# A nanobody against the helical face of a Tulasnella ubiquitin-like domain

## The surface and the loops that cover it

The binder covers a face of the target built mostly from one helical stretch, with a strand edge and a short loop beside it. The surface is largely polar and carries several acidic side chains, one lysine and a small greasy patch. The target is a ubiquitin-like domain-containing protein from the fungus Tulasnella calospora, and the binder is a nanobody. Structures here come from modelling, and the verdict on whether an edit helps, hurts or leaves binding unchanged is likewise computed, not measured.

Target sequence: MSDFKLIVTDKLGRQVTVTANPSTTVDQLKELVADKTGLSGPEIILGKKNTYVIYSNGTATLSNYKIDERTPLFMRQ

Starting binder sequence: QVQLQESGGGLVQAGGSLRLSCAAAGRTSSLRGMGWFRQAPGKEREFVGTMSLRSGLTYYADSVKGRFIISRDNAKNTVYLQMNSLKPEDTAVYYCAAALVFTIVESEYPYWGQGTQVTVSS

Predicted complex (target, then binder):
């Protein structure tokens, strides 16, 4: 599987970019984002930007949620 | 600064196991990730796996997932790579690396060990 970049936007419109792949879990993605934002990984809630979809299952993979490099992500606490 | 010292490399038969250690010294309190990269002859260095030093969460390359396990001691200054079910294609110089963020991106690791050779014979 190939690595790809994901863009995650916060409530203030700030963006972070992380590198992940289809087998990355939601918990791993939270941890990848955490140190770039100064947040704790478990405090992060990830969702699909401009929707009400929340990726709440921490052990699910990005492929399980059909998240790929074109999926715009949103984070909040 | 941070100094990393690897140990545990060697020769092992296919199907065997080997455990690498990486001890960190210096200003280690700012570290957020410690992990492993490897470089086989004639190939570019590749990510193997890493651990968040804050949470203990691990992340592995697909090629080693299920066979390699990263752990640490209670002092959090030493990280281990347990390599099981070794294959000839695992033959490489293995590098310990440390970063100020949890990441799988090689260029985001400022601190590196000297490397230790792992050779898996058939």
């Amino acid at each position: 599987m190939s690595d790809f970049k994901l863009i995650v936007t916060d409530k203030l419109g700030r963006q972070v970019t992380v590198t992940a792949n289809p087998s990355t879990t939601v918990d791993q993605l939270k941890e990848l984002v955490a140190d770039k934002t100064g947040l704790s990984g478990p405090e992060i809630i990830l969702g699909k930007k401009n929707t009400y979809v929340i990726y709440s299952n921490g052990t699910a993979t990005l492929s399980n949620y059909k998240i790929d490099e074109r999926t715009p992500l949103f984070m909040r606490q | 600064q941070v100094q990393l010292q690897e140990s545990g490399g060697g020769l092992v038969q296919a199907g065997g196991s080997l455990r690498l250690s990486c001890a960190a010294a210096g200003r280690t309190s700012s570290l957020r990730g410690m992990g492993w990269f490897r470089q086989a002859p004639g190939k570019e260095r590749e990510f193997v796996g890493t651990m968040s030093l804050r949470s203990g969460l691990t992340y592995y390359a697909d090629s080693v997932k299920g066979r390699f396990i990263i752990s640490r001691d209670n002092a959090k200054n030493t990280v281990y790579l347990q390599m099981n079910s070794l294959k000839p294609e695992d033959t490489a110089v293995y590098y310990c690396a440390a970063a100020l963020v949890f990441t799988i991106v090689e260029s985001e690791y400022p601190y590196w060990g000297q490397g230790t050779q792992v050779t898996v014979s058939s």

Numbering runs sequentially along each chain and follows no antibody scheme.

In the starting model, all three of the binder's variable loops (CDRs) take part. CDR2 lies along the target's helix: Ser52 and Ser55 hydrogen-bond to Glu31, Arg54 forms a salt bridge with Asp35, and Leu57 rests against Gln28 and Glu31. The backbone of Thr58 hydrogen-bonds to Gln28. Tyr59 reaches the neighbouring loop, with hydrogen bonds to Asn21 and Thr24. From CDR3, Phe102 covers Glu31 and Leu32, Val105 and Ile104 touch Thr19, and Glu108 pairs with Lys36. CDR1 adds Arg32, next to Asp35, and the framework residues Asp62 and Lys65 hydrogen-bond to Ser23.

This starting design is the first reference. An edit that ranks above the reference replaces it; otherwise the reference stays.

## CDR3 beside the strand edge

Round 1 makes the edit V105T. Val105 sits in the binder's CDR3, where its side chain rests against the target's Thr19. The edit is predicted to strengthen binding, and it becomes the new reference. Thr105 now hydrogen-bonds to Thr19. A likely reason is polarity: threonine is about the size of valine but offers a hydroxyl to a polar neighbour.

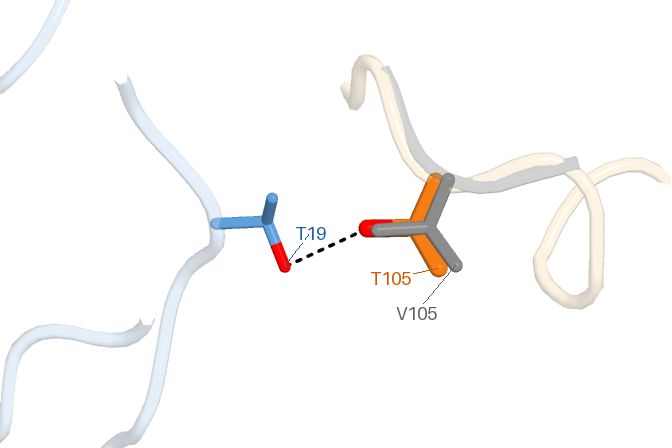
Close-up of V105T with the target's Thr19; the old side chain is gray, the new one orange and the target's residue blue. The close-ups each come from a single predicted structure, whose polar contacts are dashed; some don't hold up in repeat predictions, and the text doesn't count them.

## CDR2 and CDR3 along the helix

Round 2 combines three edits, R54H/Y59S/F102I. In the reference, Arg54 of CDR2 makes only light contact with the target's Asp35. Tyr59, also in CDR2, hydrogen-bonds to Asn21 and Thr24 and lies against Thr24 and Gln28. Phe102 in CDR3 covers Glu31 and Leu32, while its backbone hydrogen-bonds to Asp35. Predicted affinity falls steeply, and the reference stays. The model no longer settles on a trustworthy placement, so no new contacts can be read. The set removes a positive charge and two aromatic rings, but this round can't say which loss matters most.

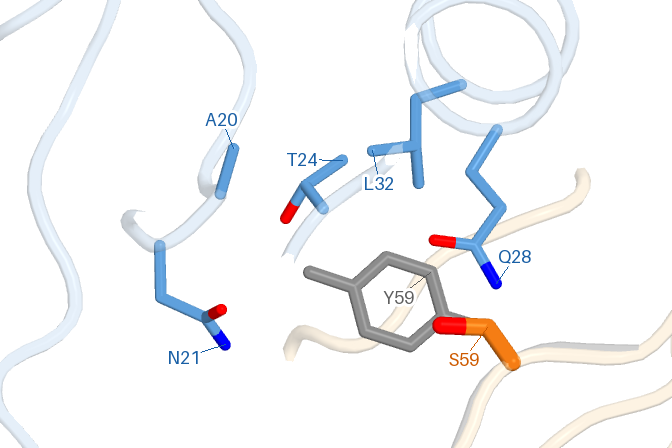
Close-up of Y59S, laid onto the earlier design's pose, with the target's Ala20, Asn21, Thr24, Gln28 and Leu32.

Round 3 tries L57Y. Leu57 is a CDR2 residue whose greasy side chain lies against Gln28 and Glu31 of the target. The variant ranks far lower than the reference, which is kept. The binding arrangement is not reliably modelled, leaving no contacts to compare. Tyrosine is larger than leucine and carries a polar hydroxyl, so it may not suit the space that leucine fills.

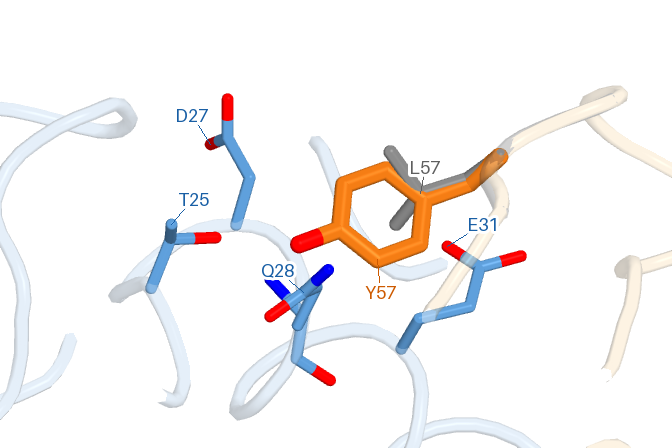
Close-up of L57Y, laid onto the earlier design's pose, with the target's Thr25, Asp27, Gln28 and Glu31.

Round 4 returns to CDR3 with F102M. The phenylalanine covers the target's Glu31 and Leu32, and its backbone hydrogen-bonds to Asp35. With methionine there, the design is expected to lose a great deal of affinity, and the reference is unchanged. No dependable pose emerges. Methionine is greasy too but has no ring, which suggests that hydrophobicity alone is not enough here.

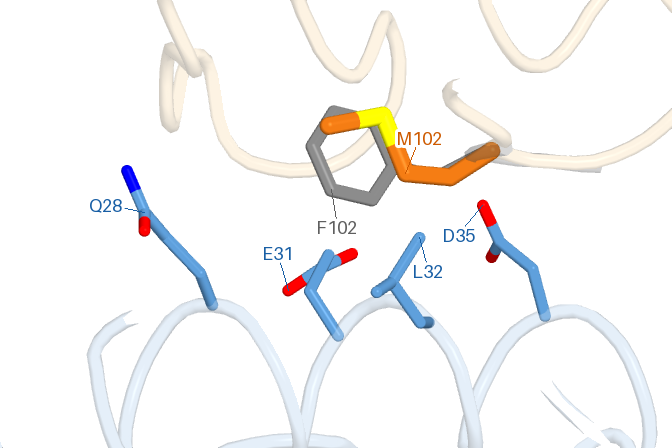
Close-up of F102M with the target's Gln28, Glu31, Leu32 and Asp35.

Round 5 places a charge at the same position, F102K, replacing the same ring and its contacts with Glu31 and Leu32. On charge alone, a lysine near the target's Glu31 and Asp35 could look attractive. Yet binding is predicted to weaken sharply, and the edit is not carried forward. Again the model gives no placement firm enough to interpret. The possible attraction apparently does not make up for the lost aromatic surface.

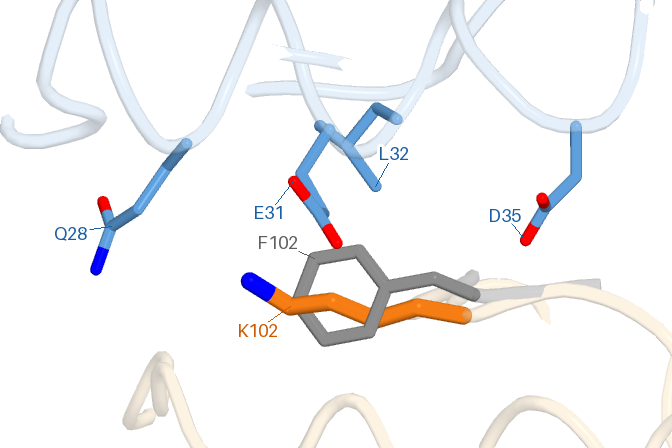
Close-up of F102K, laid onto the earlier design's pose, with the target's Gln28, Glu31, Leu32 and Asp35.

Round 6 is V101I, next door in CDR3, where Val101 sits against the target's Asp35. The edit is expected to reduce affinity, though less drastically than the changes at Phe102, and the reference holds. Ile101 still touches Asp35, and the binder's Leu57 even gains a contact with Asp27. The contacts therefore don't explain the drop.

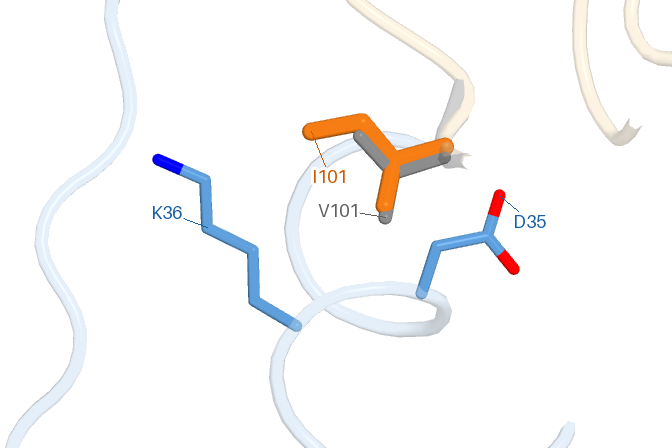
Close-up of V101I with the target's Asp35 and Lys36.

Round 7 is T103S, one of the smallest changes possible in CDR3. Thr103 only grazes the target's Leu32. The variant ranks higher and becomes the reference, now carrying V105T and T103S. Ser103 grazes Leu32 just as lightly, so the contacts offer no clear reason for the gain.

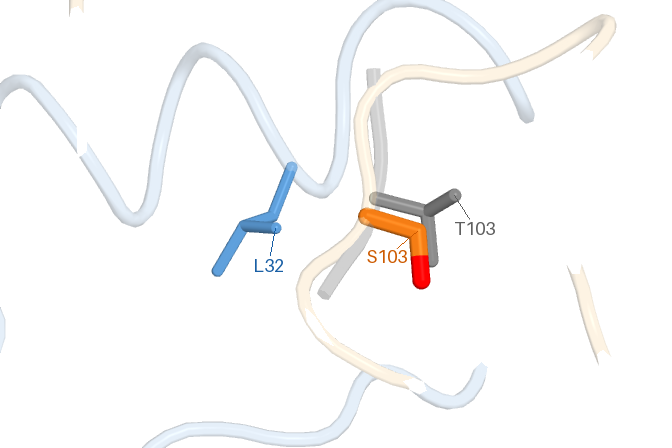
Close-up of T103S with the target's Leu32.

## Loop positions away from the target

Round 8 tests P110L, near the end of CDR3, where the proline has no lasting contact with the target. Predicted affinity stays essentially level, and the reference is retained. Leu110 makes no lasting contact either, in keeping with a position that has little direct say in binding.

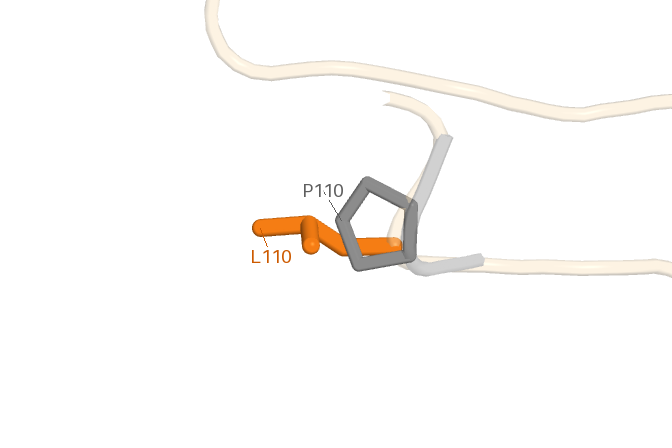
Close-up of P110L; no target residue is close enough to be drawn.

Round 9 moves to CDR1 with S30I. Ser30 also lacks a stable contact with the target. The edit is predicted to leave binding about where it was, so it is not adopted. Ile30 remains without a partner on the target, and swapping a polar side chain for a greasy one appears to matter little here.

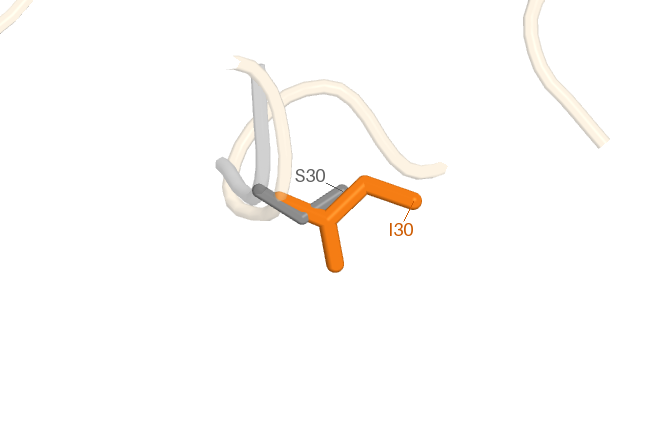
Close-up of S30I; no target residue is close enough to be drawn.

## Back to the residues on the helix

Round 10 is S55H. Ser55, in CDR2, hydrogen-bonds to the target's Glu31. Binding is predicted to weaken severely, and the reference remains. The modelled interface loses its definition, so the fate of that hydrogen bond is unknown. Histidine is much bulkier than serine, and crowding is a plausible cause.

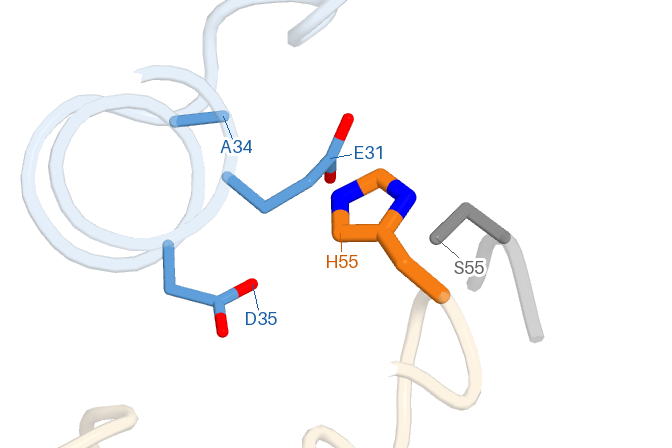
Close-up of S55H with the target's Glu31, Ala34 and Asp35.

Round 11 groups Y59G/T105H/E108Y. Tyr59 bonds to Asn21 and Thr24 and lies against Thr24 and Gln28; Thr105 hydrogen-bonds to Thr19; Glu108 forms a salt bridge with Lys36. The triple variant ranks far below the reference and is dropped. None of the three new residues can be placed with confidence. Together the edits remove a large aromatic side chain and a negative charge facing a lysine, but their separate effects stay unresolved.

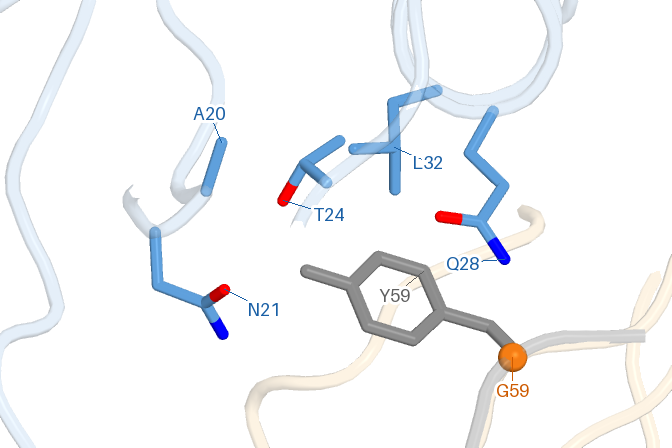
Close-up of Y59G, laid onto the earlier design's pose, with the target's Ala20, Asn21, Thr24, Gln28 and Leu32.

Round 12 takes F102I by itself, an edit seen earlier only in company. Phe102 still covers Glu31 and Leu32, with its backbone bonded to Asp35. Predicted affinity drops heavily, and the phenylalanine stays. No reliable pose is found. This edit alone is thus enough to cause a large predicted loss, and isoleucine joins methionine and lysine as a side chain without a ring that fares badly here.

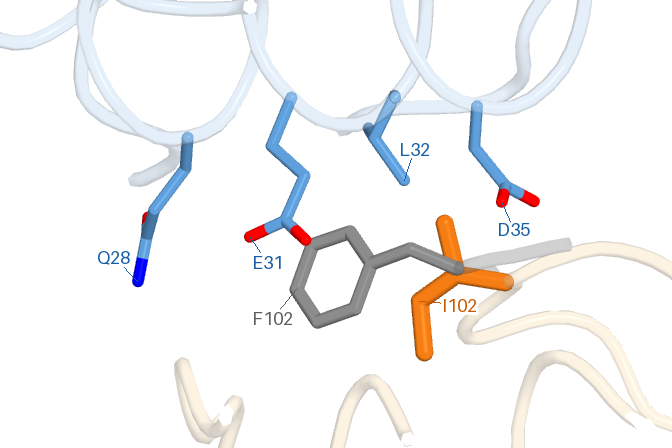
Close-up of F102I with the target's Gln28, Glu31, Leu32 and Asp35.

Round 13 is T58M in CDR2. Thr58 contributes through its backbone, which hydrogen-bonds to the target's Gln28. The variant ranks lower, and the reference is kept. Met58 preserves the backbone bond, as a side-chain swap can, but the binder's Thr105 loses its hydrogen bond to Thr19. That loss may contribute, although the link is uncertain.

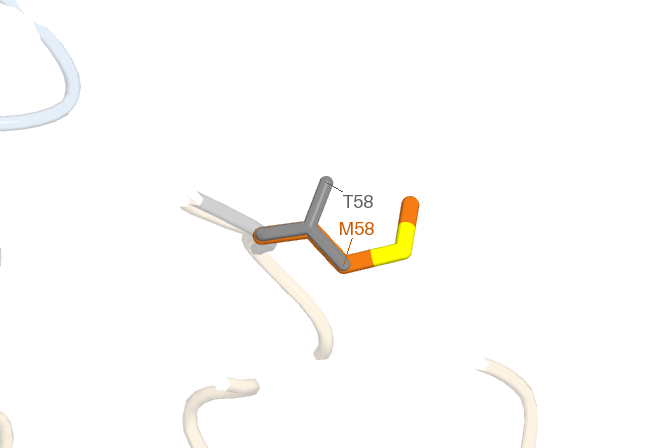
Close-up of T58M; no target residue is close enough to be drawn.

Round 14 revisits position 103 in CDR3 with S103E. The serine lightly touches the target's Leu32. The edit is expected to cut affinity strongly, and Ser103 remains. The complex is no longer modelled with confidence. A longer, charged side chain is probably a poor neighbour for a leucine.

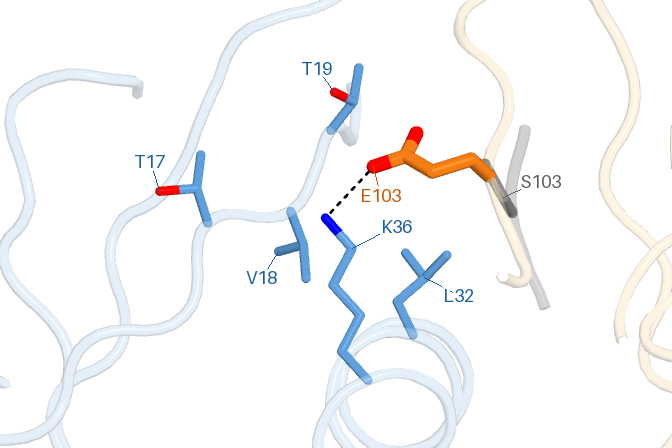
Close-up of S103E with the target's Thr17, Val18, Thr19, Leu32 and Lys36.

## Behind the contact surface

Round 15 joins S30I/G33A/A99G. Ser30 and Gly33 belong to CDR1 and Ala99 to CDR3, and none of them holds a stable contact with the target. The combination is predicted to strengthen binding, and all three edits enter the reference. Ile30, Ala33 and Gly99 also lack lasting contacts, so the interface does not account for the gain. S30I changes little when tried alone; G33A and A99G are not tested separately, so the source of the improvement stays open.

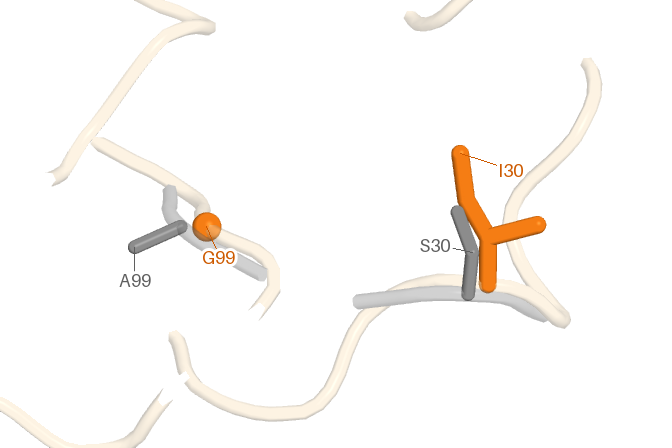
Close-up of S30I and A99G; no target residue is close enough to be drawn.

Round 16 repeats P110L in this new background. Pro110 is still out of steady contact with the target. The variant ranks level with the reference, which therefore stands. Leu110 finds no partner, as before, and the position again seems tolerant of the swap.

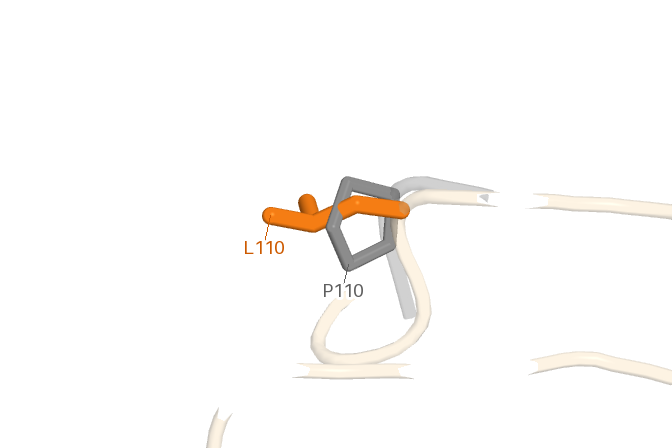
Close-up of P110L; no target residue is close enough to be drawn.

## CDR2 over the helix and its loop

Round 17 is L57H. Leu57 lies against the target's Gln28 and Glu31. Predicted affinity falls by a wide margin, and leucine is retained. The pose is too uncertain to yield contacts. Histidine is more polar than leucine, as tyrosine is, and the two results together suggest that this spot favors a purely greasy side chain.

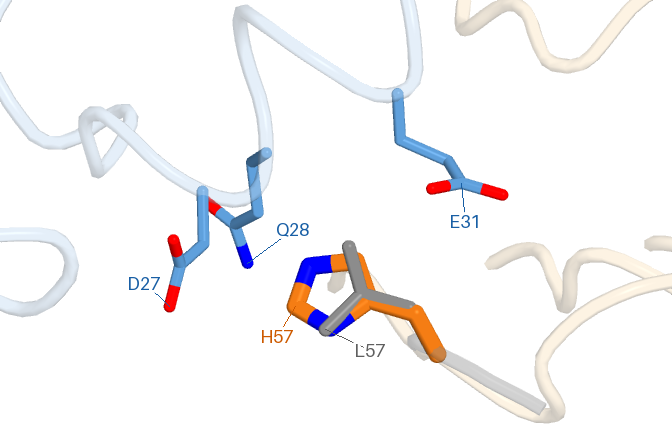
Close-up of L57H, laid onto the earlier design's pose, with the target's Asp27, Gln28 and Glu31.

Round 18 is Y59W. Tyr59 hydrogen-bonds to Asn21 and Thr24 and lies against Thr24 and Gln28. The edit is expected to enhance affinity, and Trp59 joins the reference. It gives up the bonds to Asn21 and Thr24, but covers Thr24, Gln28 and Leu32 and hydrogen-bonds to Gln28. Elsewhere, Val101 gains contact with Lys36, and Phe102 trades Leu32 for Gln28. Thr105 loses its bond to Thr19, so that bond is not essential to a better prediction. Tryptophan's larger aromatic surface probably helps.

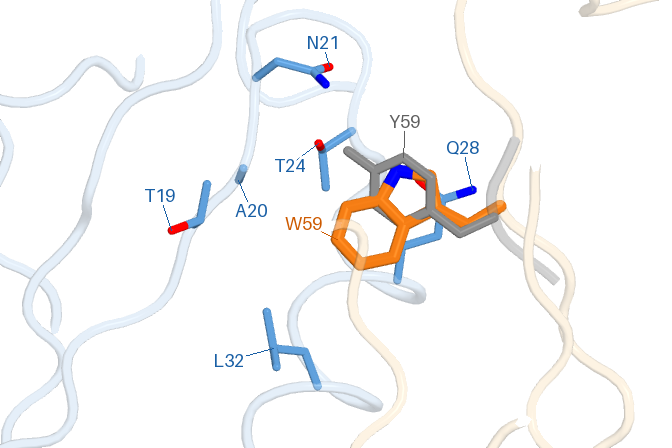
Close-up of Y59W with the target's Thr19, Ala20, Asn21, Thr24, Gln28 and Leu32.

Round 19 is R54Y. Arg54 now forms salt bridges with both Glu31 and Asp35 of the target. Without it, the design ranks far lower, and the arginine stays. Tyr54 has no trustworthy placement. Losing a positive charge that faces two acidic residues is the likely reason.

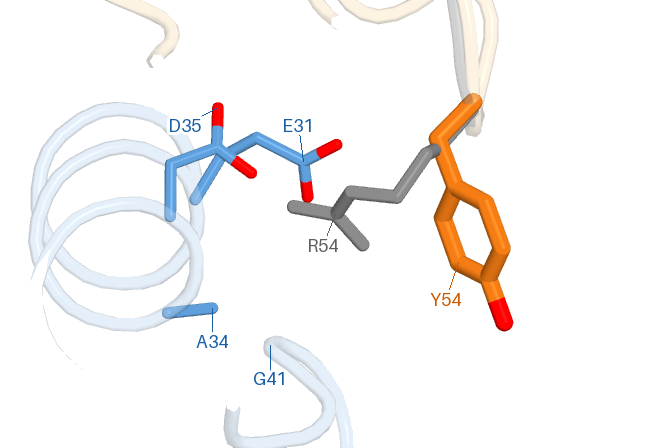
Close-up of R54Y, laid onto the earlier design's pose, with the target's Glu31, Ala34, Asp35 and Gly41.

## The final design

The best design carries S30I, G33A, Y59W, A99G, T103S and V105T. It ranks far above the starting design, and its interface is modelled with confidence.

Final binder sequence: QVQLQESGGGLVQAGGSLRLSCAAAGRTSILRAMGWFRQAPGKEREFVGTMSLRSGLTWYADSVKGRFIISRDNAKNTVYLQMNSLKPEDTAVYYCAAGLVFSITESEYPYWGQGTQVTVSS

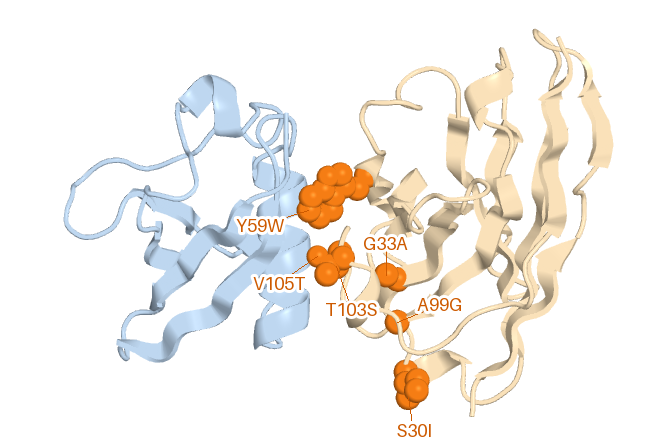
The whole final complex, with the target in pale blue, the binder in pale orange and the side chains that differ from the start as orange spheres.

## What this target wants from a binder

The predictions favor a binder that meets the acidic helix with positive charge and fills the space around it with well-chosen greasy and aromatic side chains. Arg54 faces Glu31 and Asp35, and replacing it with tyrosine is predicted to be very costly. Position 102 calls for phenylalanine: isoleucine, methionine and lysine each do badly alone. Position 57 favors leucine over tyrosine or histidine.

Position 59 rewards a broad aromatic side chain, with tryptophan ahead of tyrosine. Serine and glycine appear there only in failing combinations, so their own cost is unknown. Small side chains suit positions 55 and 103, where histidine and glutamate, respectively, are predicted to hurt badly. Valine at 101 and threonine at 58 are also best left alone.

At position 105, threonine is favored over valine, though its bond to Thr19 is absent from the final model. Keeping Glu108 opposite Lys36 makes chemical sense, but no edit tests it in isolation. Away from the contact surface, position 110 tolerates leucine, while the joint gain from S30I/G33A/A99G shows that residues without target contacts can still shift a prediction, for reasons the contacts don't reveal.